# Mutating a nanobody against an Enterobacterales antitoxin

The target, an antitoxin from Enterobacterales: MTIMKTKYIVIIQRAWRNDSGIGIIYSSDQIGFDKRDKAIAHGFKLGEGDDFNIGVLVNDRLVSIDWMNKPVDTEPHVLREAEEQLCLI

The starting nanobody binder, numbered sequentially along the chain: QVQLVESGGGLVQAGGSLRLSCTASGRTYSIEATAWFRQAPGKEREFLATVIWDSGSTYYMDSVKGRFTISRDKGKNTVYLQMDSLKPEDTAVYYCTARVGEYRGKNYWGQGTQVTVSS

Predicted starting complex, target first:
Amino acid sequence: MTIMKTKYIVIIQRAWRNDSGIGIIYSSDQIGFDKRDKAIAHGFKLGEGDDFNIGVLVNDRLVSIDWMNKPVDTEPHVLREAEEQLCLI
Amino acid sequence: QVQLVESGGGLVQAGGSLRLSCTASGRTYSIEATAWFRQAPGKEREFLATVIWDSGSTYYMDSVKGRFTISRDKGKNTVYLQMDSLKPEDTAVYYCTARVGEYRGKNYWGQGTQVTVSS
């Protein structure tokens, strides 16, 4: 029986734009929580009142980026880019 | 739109207590979490405590743990901050905020209420 280990991290996303293109910068202190509610509380501290998202990790891989409890990004290429920027892989 | 209105601030002597209230109005059906912040003159805004709307779970910063209690009344769309054992360094403008929305929500902020603790 495989046990799935779910953790929640705070992710802050910022858009960038210049003459070369556009994109998203992902940042996180990567502190993982076993409960979504704890991650939300941490998001208030980390973001100092700015908007934040919740990254959902399953077995150390990012499976979604959520607003509150609803996924807003689940596309594999988006999640992989976020993982690379956050040095999760 | 959600509007947040804080009340209950005032002047109190050190060691005293105050209870702040923050009432949400407007499109409040999607509140997920509420929090209190404070800002003293010349300082950055400081997170104090949060309550998760549905579960009622609370989280506190160490600077206020044991002295402040956050709570909410879902029926009144109101969040409270009970502040006990107040110190002059608690003097600040206190703000409530709420995370609202089902898909891509927004943090809404109150106007703030002044708390002044004299020695």
């Amino acid at each position: 029986m495989t046990i799935m280990k779910t953790k929640y991290i705070v992710i802050i996303q910022r858009a960038w734009r210049n003459d070369s293109g556009i994109g998203i910068i992902y940042s996180s202190d990567q502190i993982g929580f076993d409960k979504r509610d704890k991650a939300i509380a941490h998001g208030f501290k980390l973001g100092e009142g700015d908007d934040f998202n919740i990254g959902v990790l399953v077995n150390d891989r990012l499976v979604s980026i959520d607003w509150m409890n609803k996924p807003v990004d689940t596309e594999p290429h988006v999640l992989r880019e976020a993982e690379e920027q956050l040095c999760l892989i | 739109q959600v509007q947040l209105v804080e009340s209950g601030g005032g002047l109190v002597q050190a060691g005293g207590s105050l209870r702040l209230s923050c009432t949400a109005s407007g499109r409040t059906y999607s509140i997920e979490a509420t929090a209190w912040f404070r800002q003293a003159p010349g300082k950055e805004r400081e997170f104090l405590a949060t309550v998760i709307w549905d579960s009622g779970s609370t989280y506190y910063m160490d600077s206020v743990k044991g002295r402040f209690t956050i709570s909410r009344d879902k029926g009144k769309n109101t969040v409270y901050l009970q502040m006990d054992s107040l110190k002059p360094e608690d003097t600040a403008v206190y703000y409530c905020t709420a995370r609202v929305g089902e898909y891509r929500g927004k943090n809404y902020w109150g106007q703030g209420t002044q708390v002044t603790v004299s020695s």

Nothing here has been measured: all structures and effects on binding are computed predictions.

## Candidate 1: I52P

For I52P, the predicted outcome is a loss of affinity. I52, in the binder's CDR2 loop, packs against D37 and I40 on a target helix, whereas proline makes no lasting contact. The binder shifts, and its S55 loses a hydrogen bond to target D37. Isoleucine's hydrophobic bulk probably helps seat the loop. The starting design remains the parent sequence, the best so far and the basis for the next candidate.

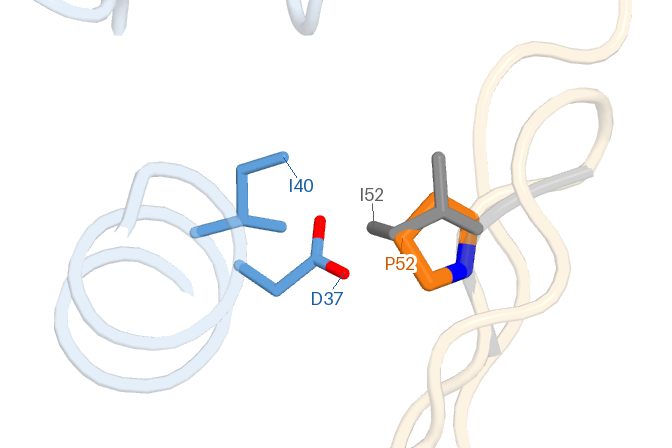
I52P near target D37 and I40, with the old side chain in gray, the new one in orange and target residues in blue. Here and below, any dashes link polar atoms that lie close in one sampled model; the text follows the consensus of the predictions, so the two can differ.

## Candidate 2: S55R

The bottom line on S55R is poorer predicted binding. This CDR2 serine donates a hydrogen bond to target D37. Arginine could in principle pair with that carboxylate, but no reliable binding pose emerges, so its contacts cannot be read. It may be too long for the site. S55 stays.

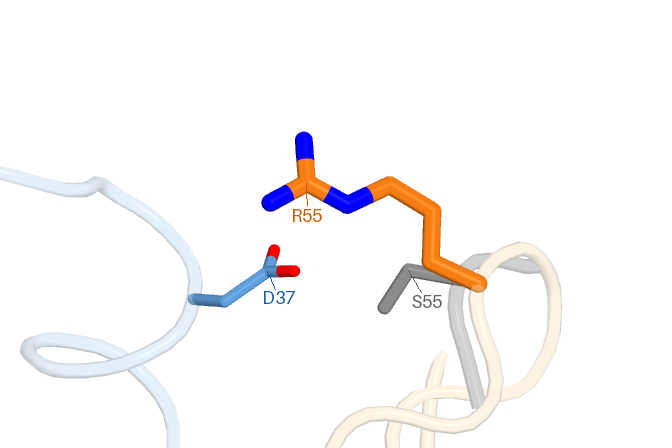
S55R and target D37, with the variant laid onto the parent's pose.

## Candidate 3: R99V

Introduce R99V and you get a large predicted decline in binding. R99, in the binder's CDR3, lies against target F44, F52, W67 and M68 and hydrogen-bonds to the backbone of F52. The valine variant cannot be placed with confidence. Valine seems a poor fit for this hydrophobic patch in the present pose, and the mutation is dropped.

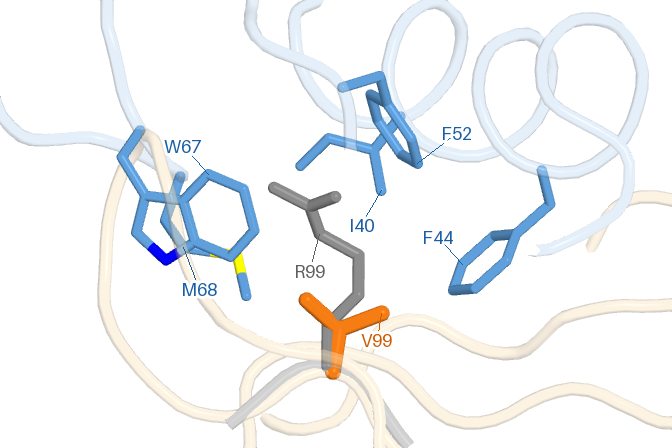
R99V among target I40, F44, F52, W67 and M68, laid onto the parent's pose.

## Candidate 4: A35H

Carrying A35H, the binder is predicted to bind about as well as the parent sequence. The small CDR1 alanine rests on target F44. Histidine instead hydrogen-bonds to target D50 and packs against D50 and W67, with the binder in a different pose. The new contacts appear to replace the old arrangement without improving on it, so A35 stays.

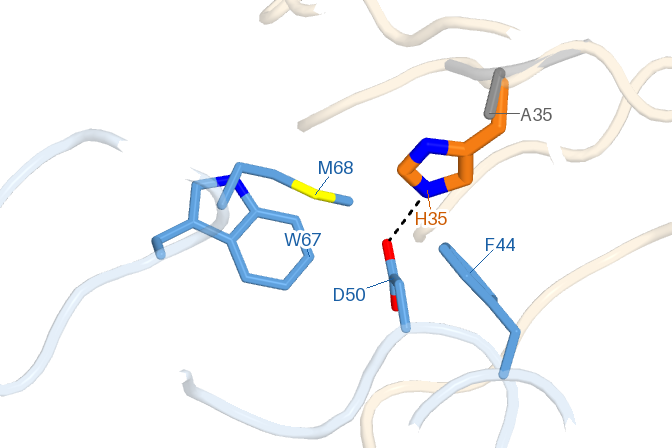
A35H with target F44, D50, W67 and M68.

## Candidate 5: I52N and G101F

The modeled complex suggests that I52N with G101F loosens binding. Asparagine loses isoleucine's packing on target D37 and I40. In CDR3, glycine only grazes target W67, and phenylalanine finds no steady partner. The pose shifts, taking binder F37 and R45 away from target E48. Either mutation could be responsible, and neither is kept.

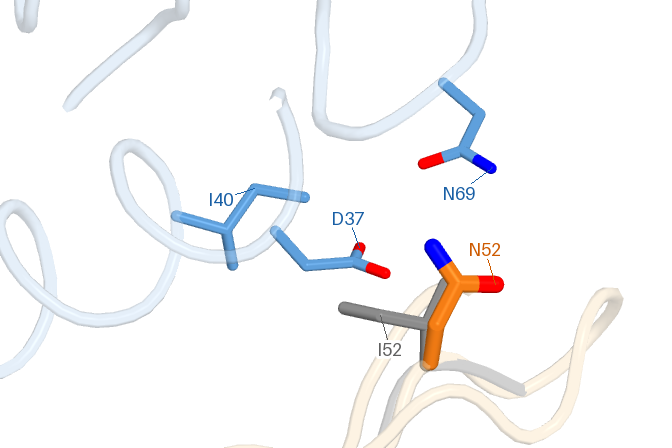
I52N near target D37, I40 and N69.

## Candidate 6: A33M and I52T

For A33M with I52T, the prediction is a large loss of affinity. In the parent sequence, A33 of CDR1 sits against target F44, and I52 against D37 and I40. The variant has no dependable pose. Methionine may crowd F44, or threonine may offer too little hydrophobic surface, but a double mutation cannot separate these explanations. Both are discarded.

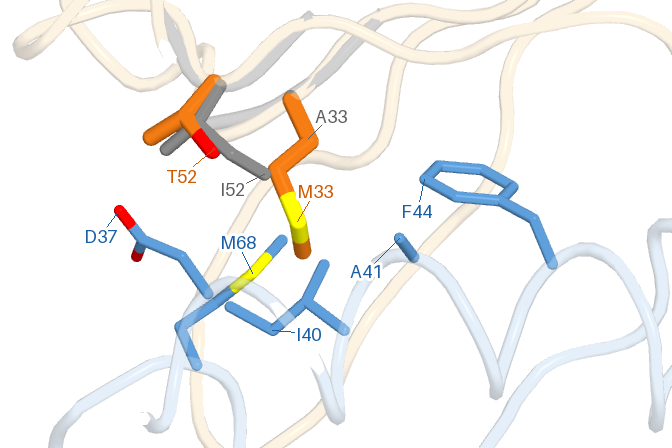
A33M and I52T laid onto the parent's pose, with target D37, I40, A41, F44 and M68.

## Candidate 7: G101V

With G101V, the bottom line is improved predicted binding. Where glycine hardly reaches target W67, valine packs against target D66. Binder E32 also leaves M68 to form a salt bridge with target R36 and pack on I40, although it now lies near the like charge of D66. Binder R99 gives up its packing on W67 and M68.

Valine adds surface and restricts a flexible backbone, and either effect could help settle CDR3. G101V enters the parent sequence.

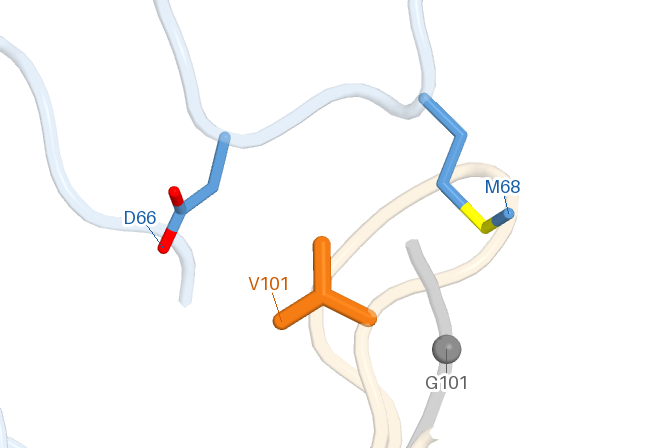
G101V with target D66 and M68.

## Candidate 8: I52T

Introduce I52T alone and predicted binding declines sharply. Threonine contacts target K70 instead of D37 and I40, and binder Y59 loses its hold on target D37 and K38. Threonine is branched like isoleucine but smaller and more polar, so branching alone seems insufficient to keep CDR2 on the helix. I52 is retained.

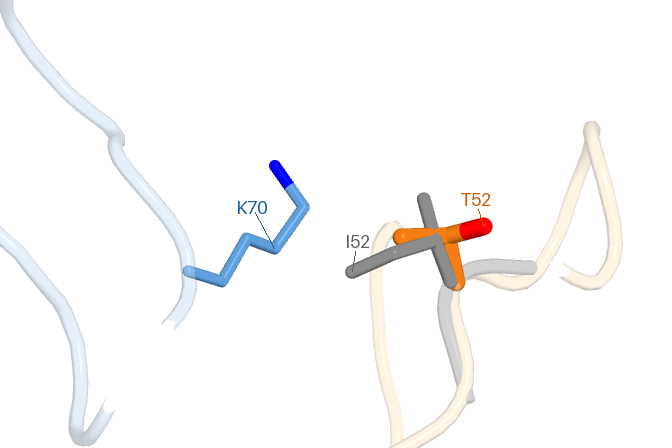
I52T with target K70.

## Candidate 9: I52P

Carrying I52P, now alongside V101, the binder is predicted to be severely impaired relative to the parent sequence. Isoleucine's contacts with target D37 and I40 give way to a complex with no trustworthy pose. The improvement in CDR3 apparently does not free CDR2 from its need for this side chain, and I52 stays.

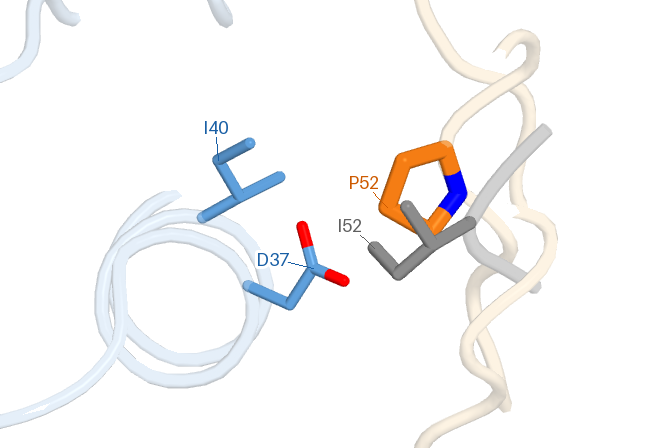
I52P beside target D37 and I40.

## Candidate 10: R99P

The model suggests that R99P greatly loosens binding. In this parent sequence, R99 packs on target F44 and F52, hydrogen-bonds to the F52 backbone and forms a salt bridge with D66, despite the nearby positive charge of target R36. Proline can supply neither polar interaction, which may be why no convincing pose is found in this background. The mutation is not kept.

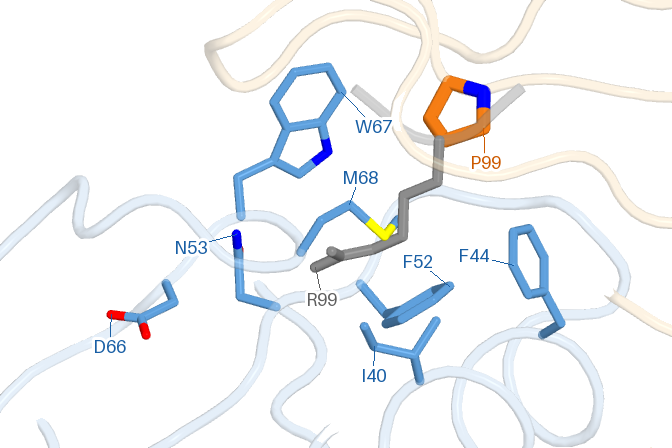
R99P with target residues including F44, F52, D66, W67 and M68.

## Candidate 11: T50D and N107L

For T50D with N107L, a large loss of affinity is predicted. At CDR2 position 50, aspartate keeps threonine's contact with target F44 but loses A41. In CDR3, N107 hydrogen-bonds to the backbone of target G49 and D50, and through its own backbone to D51, while leucine only brushes F44 and G49.

The pose shifts, and binder E32 loses its salt bridge to target R36, although R99 gains one to target D51. Placing a charge against F44 and removing hydrogen bonds are both plausible costs. Neither mutation is carried forward.

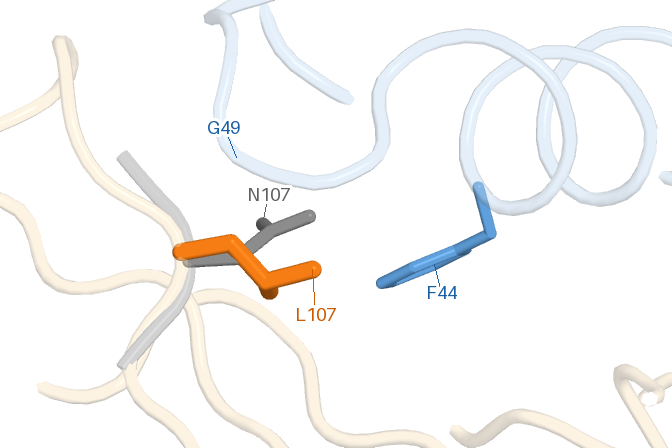
N107L near target F44 and G49.

## Candidate 12: E32Y

The bottom line on E32Y is better predicted binding. Glutamate in CDR1 has a salt bridge to target R36 but sits close to the negative D66. Tyrosine hydrogen-bonds to target D37 and packs against I40, M68 and N69.

As the pose shifts, binder R99 regains target W67 and M68, and V100 forms a backbone hydrogen bond to W67. Some contacts go, including binder I52 with target I40 and binder S55 with target D37. A neutral ring with a hydroxyl seems to suit this partly hydrophobic, partly acidic site. E32Y joins G101V in the parent sequence.

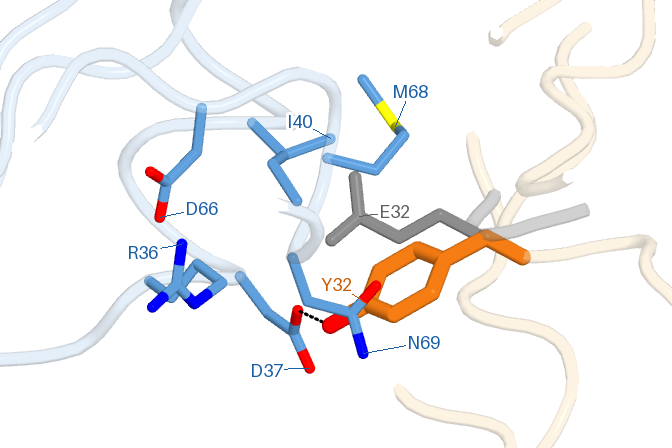
E32Y among target R36, D37, I40, D66, M68 and N69.

## Candidate 13: Y32K

Introduce Y32K and you get a steep predicted decline in binding. Tyrosine's hydrogen bond to target D37 and its packing on I40, M68 and N69 give way to an uncertain pose. Lysine might pair with D37, but it lacks the ring's broad surface and could be repelled by target R36. Y32 stays.

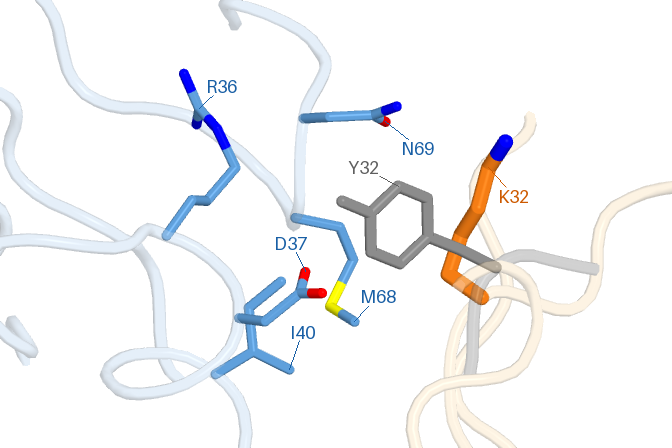
Y32K with target R36, D37, I40, M68 and N69.

## Candidate 14: R99P and E102D

Carrying R99P and E102D, the binder is predicted to improve on the parent sequence. Proline packs on target F44, W67 and M68, just as arginine does in this pose. At CDR3 position 102, aspartate preserves the backbone hydrogen bond to target K70. Binder Y32 adds packing on target D37, while A33 leaves target F44, and Y103 and N107 lose hydrogen bonds to target K70 and D51.

Compare this with candidate 10. Since E32Y, R99 has had no steady polar contacts to lose, so a rigid proline may now do its packing job. E102D may also contribute, and neither mutation can take sole credit. Both enter the parent sequence.

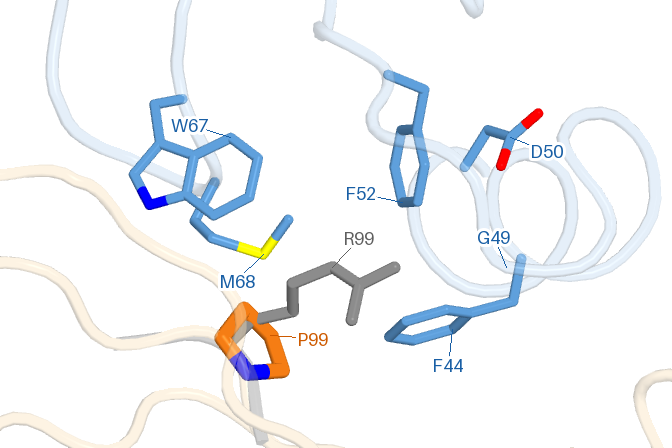
R99P with target residues including F44, F52, W67 and M68.

## Candidate 15: P99L

The modeled complex indicates that P99L loosens binding considerably. Leucine keeps target F44 and M68 but exchanges W67 for F52. Binder D102 loses its backbone hydrogen bond to target K70, and Y32 its packing on D37, although Y103 and N107 gain hydrogen bonds. Hydrophobicity alone appears insufficient here, and proline may hold CDR3 in a shape that leucine does not. P99 stays.

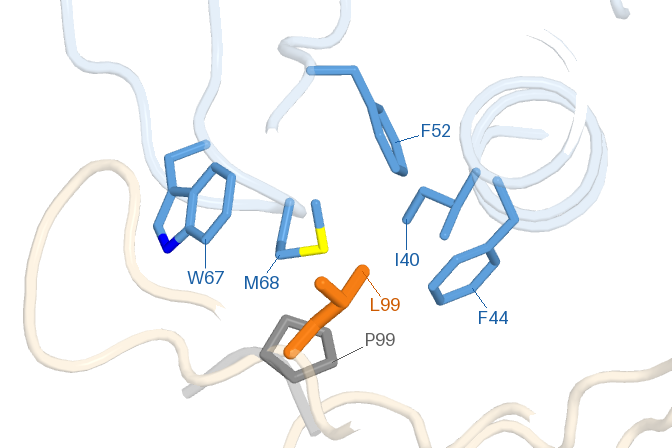
P99L among target I40, F44, F52, W67 and M68.

## Candidate 16: G105S and K106R

For G105S with K106R, the predicted outcome is essentially no change in affinity. Both CDR3 positions begin at the fringe of target W67. Serine packs against it, while arginine, like lysine, makes only glancing contact. The extra packing seems too modest to matter, and the parent sequence stands.

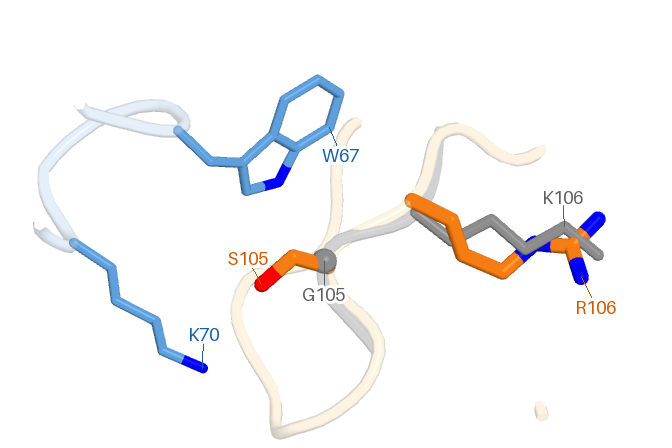
G105S and K106R near target W67 and K70.

## Candidate 17: G105S and N107L

With G105S and N107L, the bottom line is that predicted binding is largely unaffected. Serine again meets target W67. N107 now packs on W67 too, without the hydrogen bonds it had before candidate 11, and leucine preserves that packing. This may explain why the exchange is tolerated here. Neither mutation is adopted.

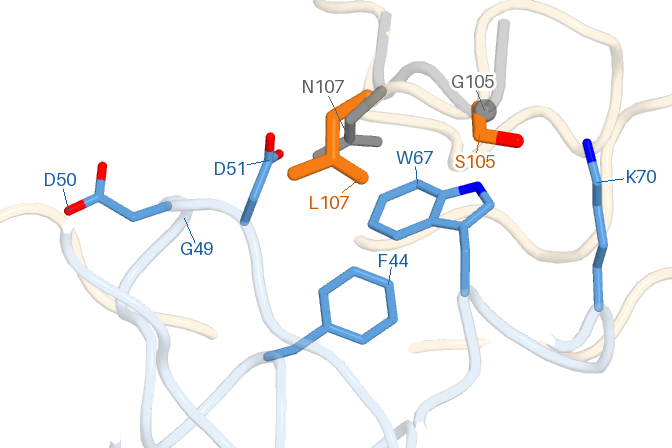
G105S and N107L with target residues including F44, G49, W67 and K70.

## Candidate 18: G105S

Introduce G105S alone and there is no real shift in predicted binding. Serine turns glycine's faint contact with target W67 into packing, yet brings no benefit. This suggests that its partners in the previous two candidates are also roughly neutral. G105 stays.

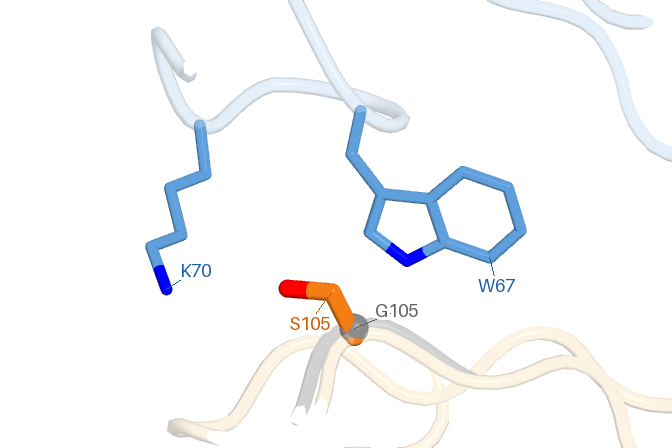
G105S beside target W67 and K70.

## Candidate 19: V101S

Carrying V101S, the binder is predicted to bind less well than the parent sequence. Valine now packs on target M68 and K70, whereas serine only skims W67, M68, N69 and K70. Neighboring binder D102 also loses its backbone hydrogen bond to K70. Valine's nonpolar bulk probably holds this stretch against the target, and it is retained.

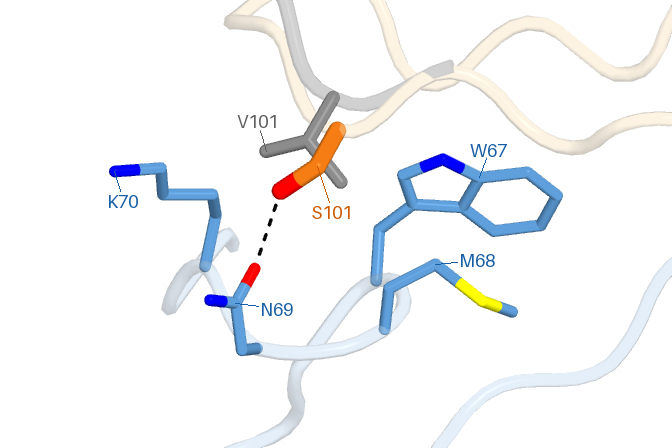
V101S with target W67, M68, N69 and K70.

## The resulting design

The best design overall is candidate 14, carrying E32Y, R99P, G101V and E102D. It is predicted to bind far better than the starting nanobody, with a confidently modeled interface.

Its sequence: QVQLVESGGGLVQAGGSLRLSCTASGRTYSIYATAWFRQAPGKEREFLATVIWDSGSTYYMDSVKGRFTISRDKGKNTVYLQMDSLKPEDTAVYYCTAPVVDYRGKNYWGQGTQVTVSS

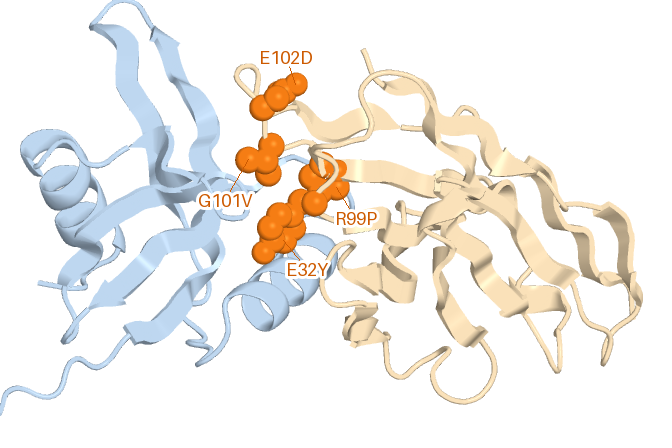
The whole final complex, with the target in pale blue, the binder in pale orange and side chains that differ from the start as orange spheres.

## What this target wants from a binder

The predictions favor covering the target helix from D37 to K45 together with the stretch from W67 to K70. Target F44 is central, surrounded by binder A35, F37, F47, T50 and P99. Binder Y59 and M61 extend the contact along the helix, while R45 and W109 meet the target's E48–D50 loop. Most of these residues are never varied, so their roles are inferred from contacts.

At binder position 32, the predictions favor tyrosine, whose ring packs on target I40 and M68 while its hydroxyl can reach D37. At 52, they favor hydrophobic isoleucine over proline or smaller polar residues. In CDR3, they favor compact, nonpolar valine at 101, flanked by backbone hydrogen bonds from V100 and D102 to target W67 and K70. Proline at 99 is favored only in the company of Y32 and D102. The substitutions tried at 105 to 107 make little difference in the final pose.

The models argue against lysine at 32, arginine at 55, valine or leucine at 99, and glycine or serine at 101. They also counsel against assuming that a mutation's effect carries over once the pose has moved, because the residue it replaces may by then be doing a different job.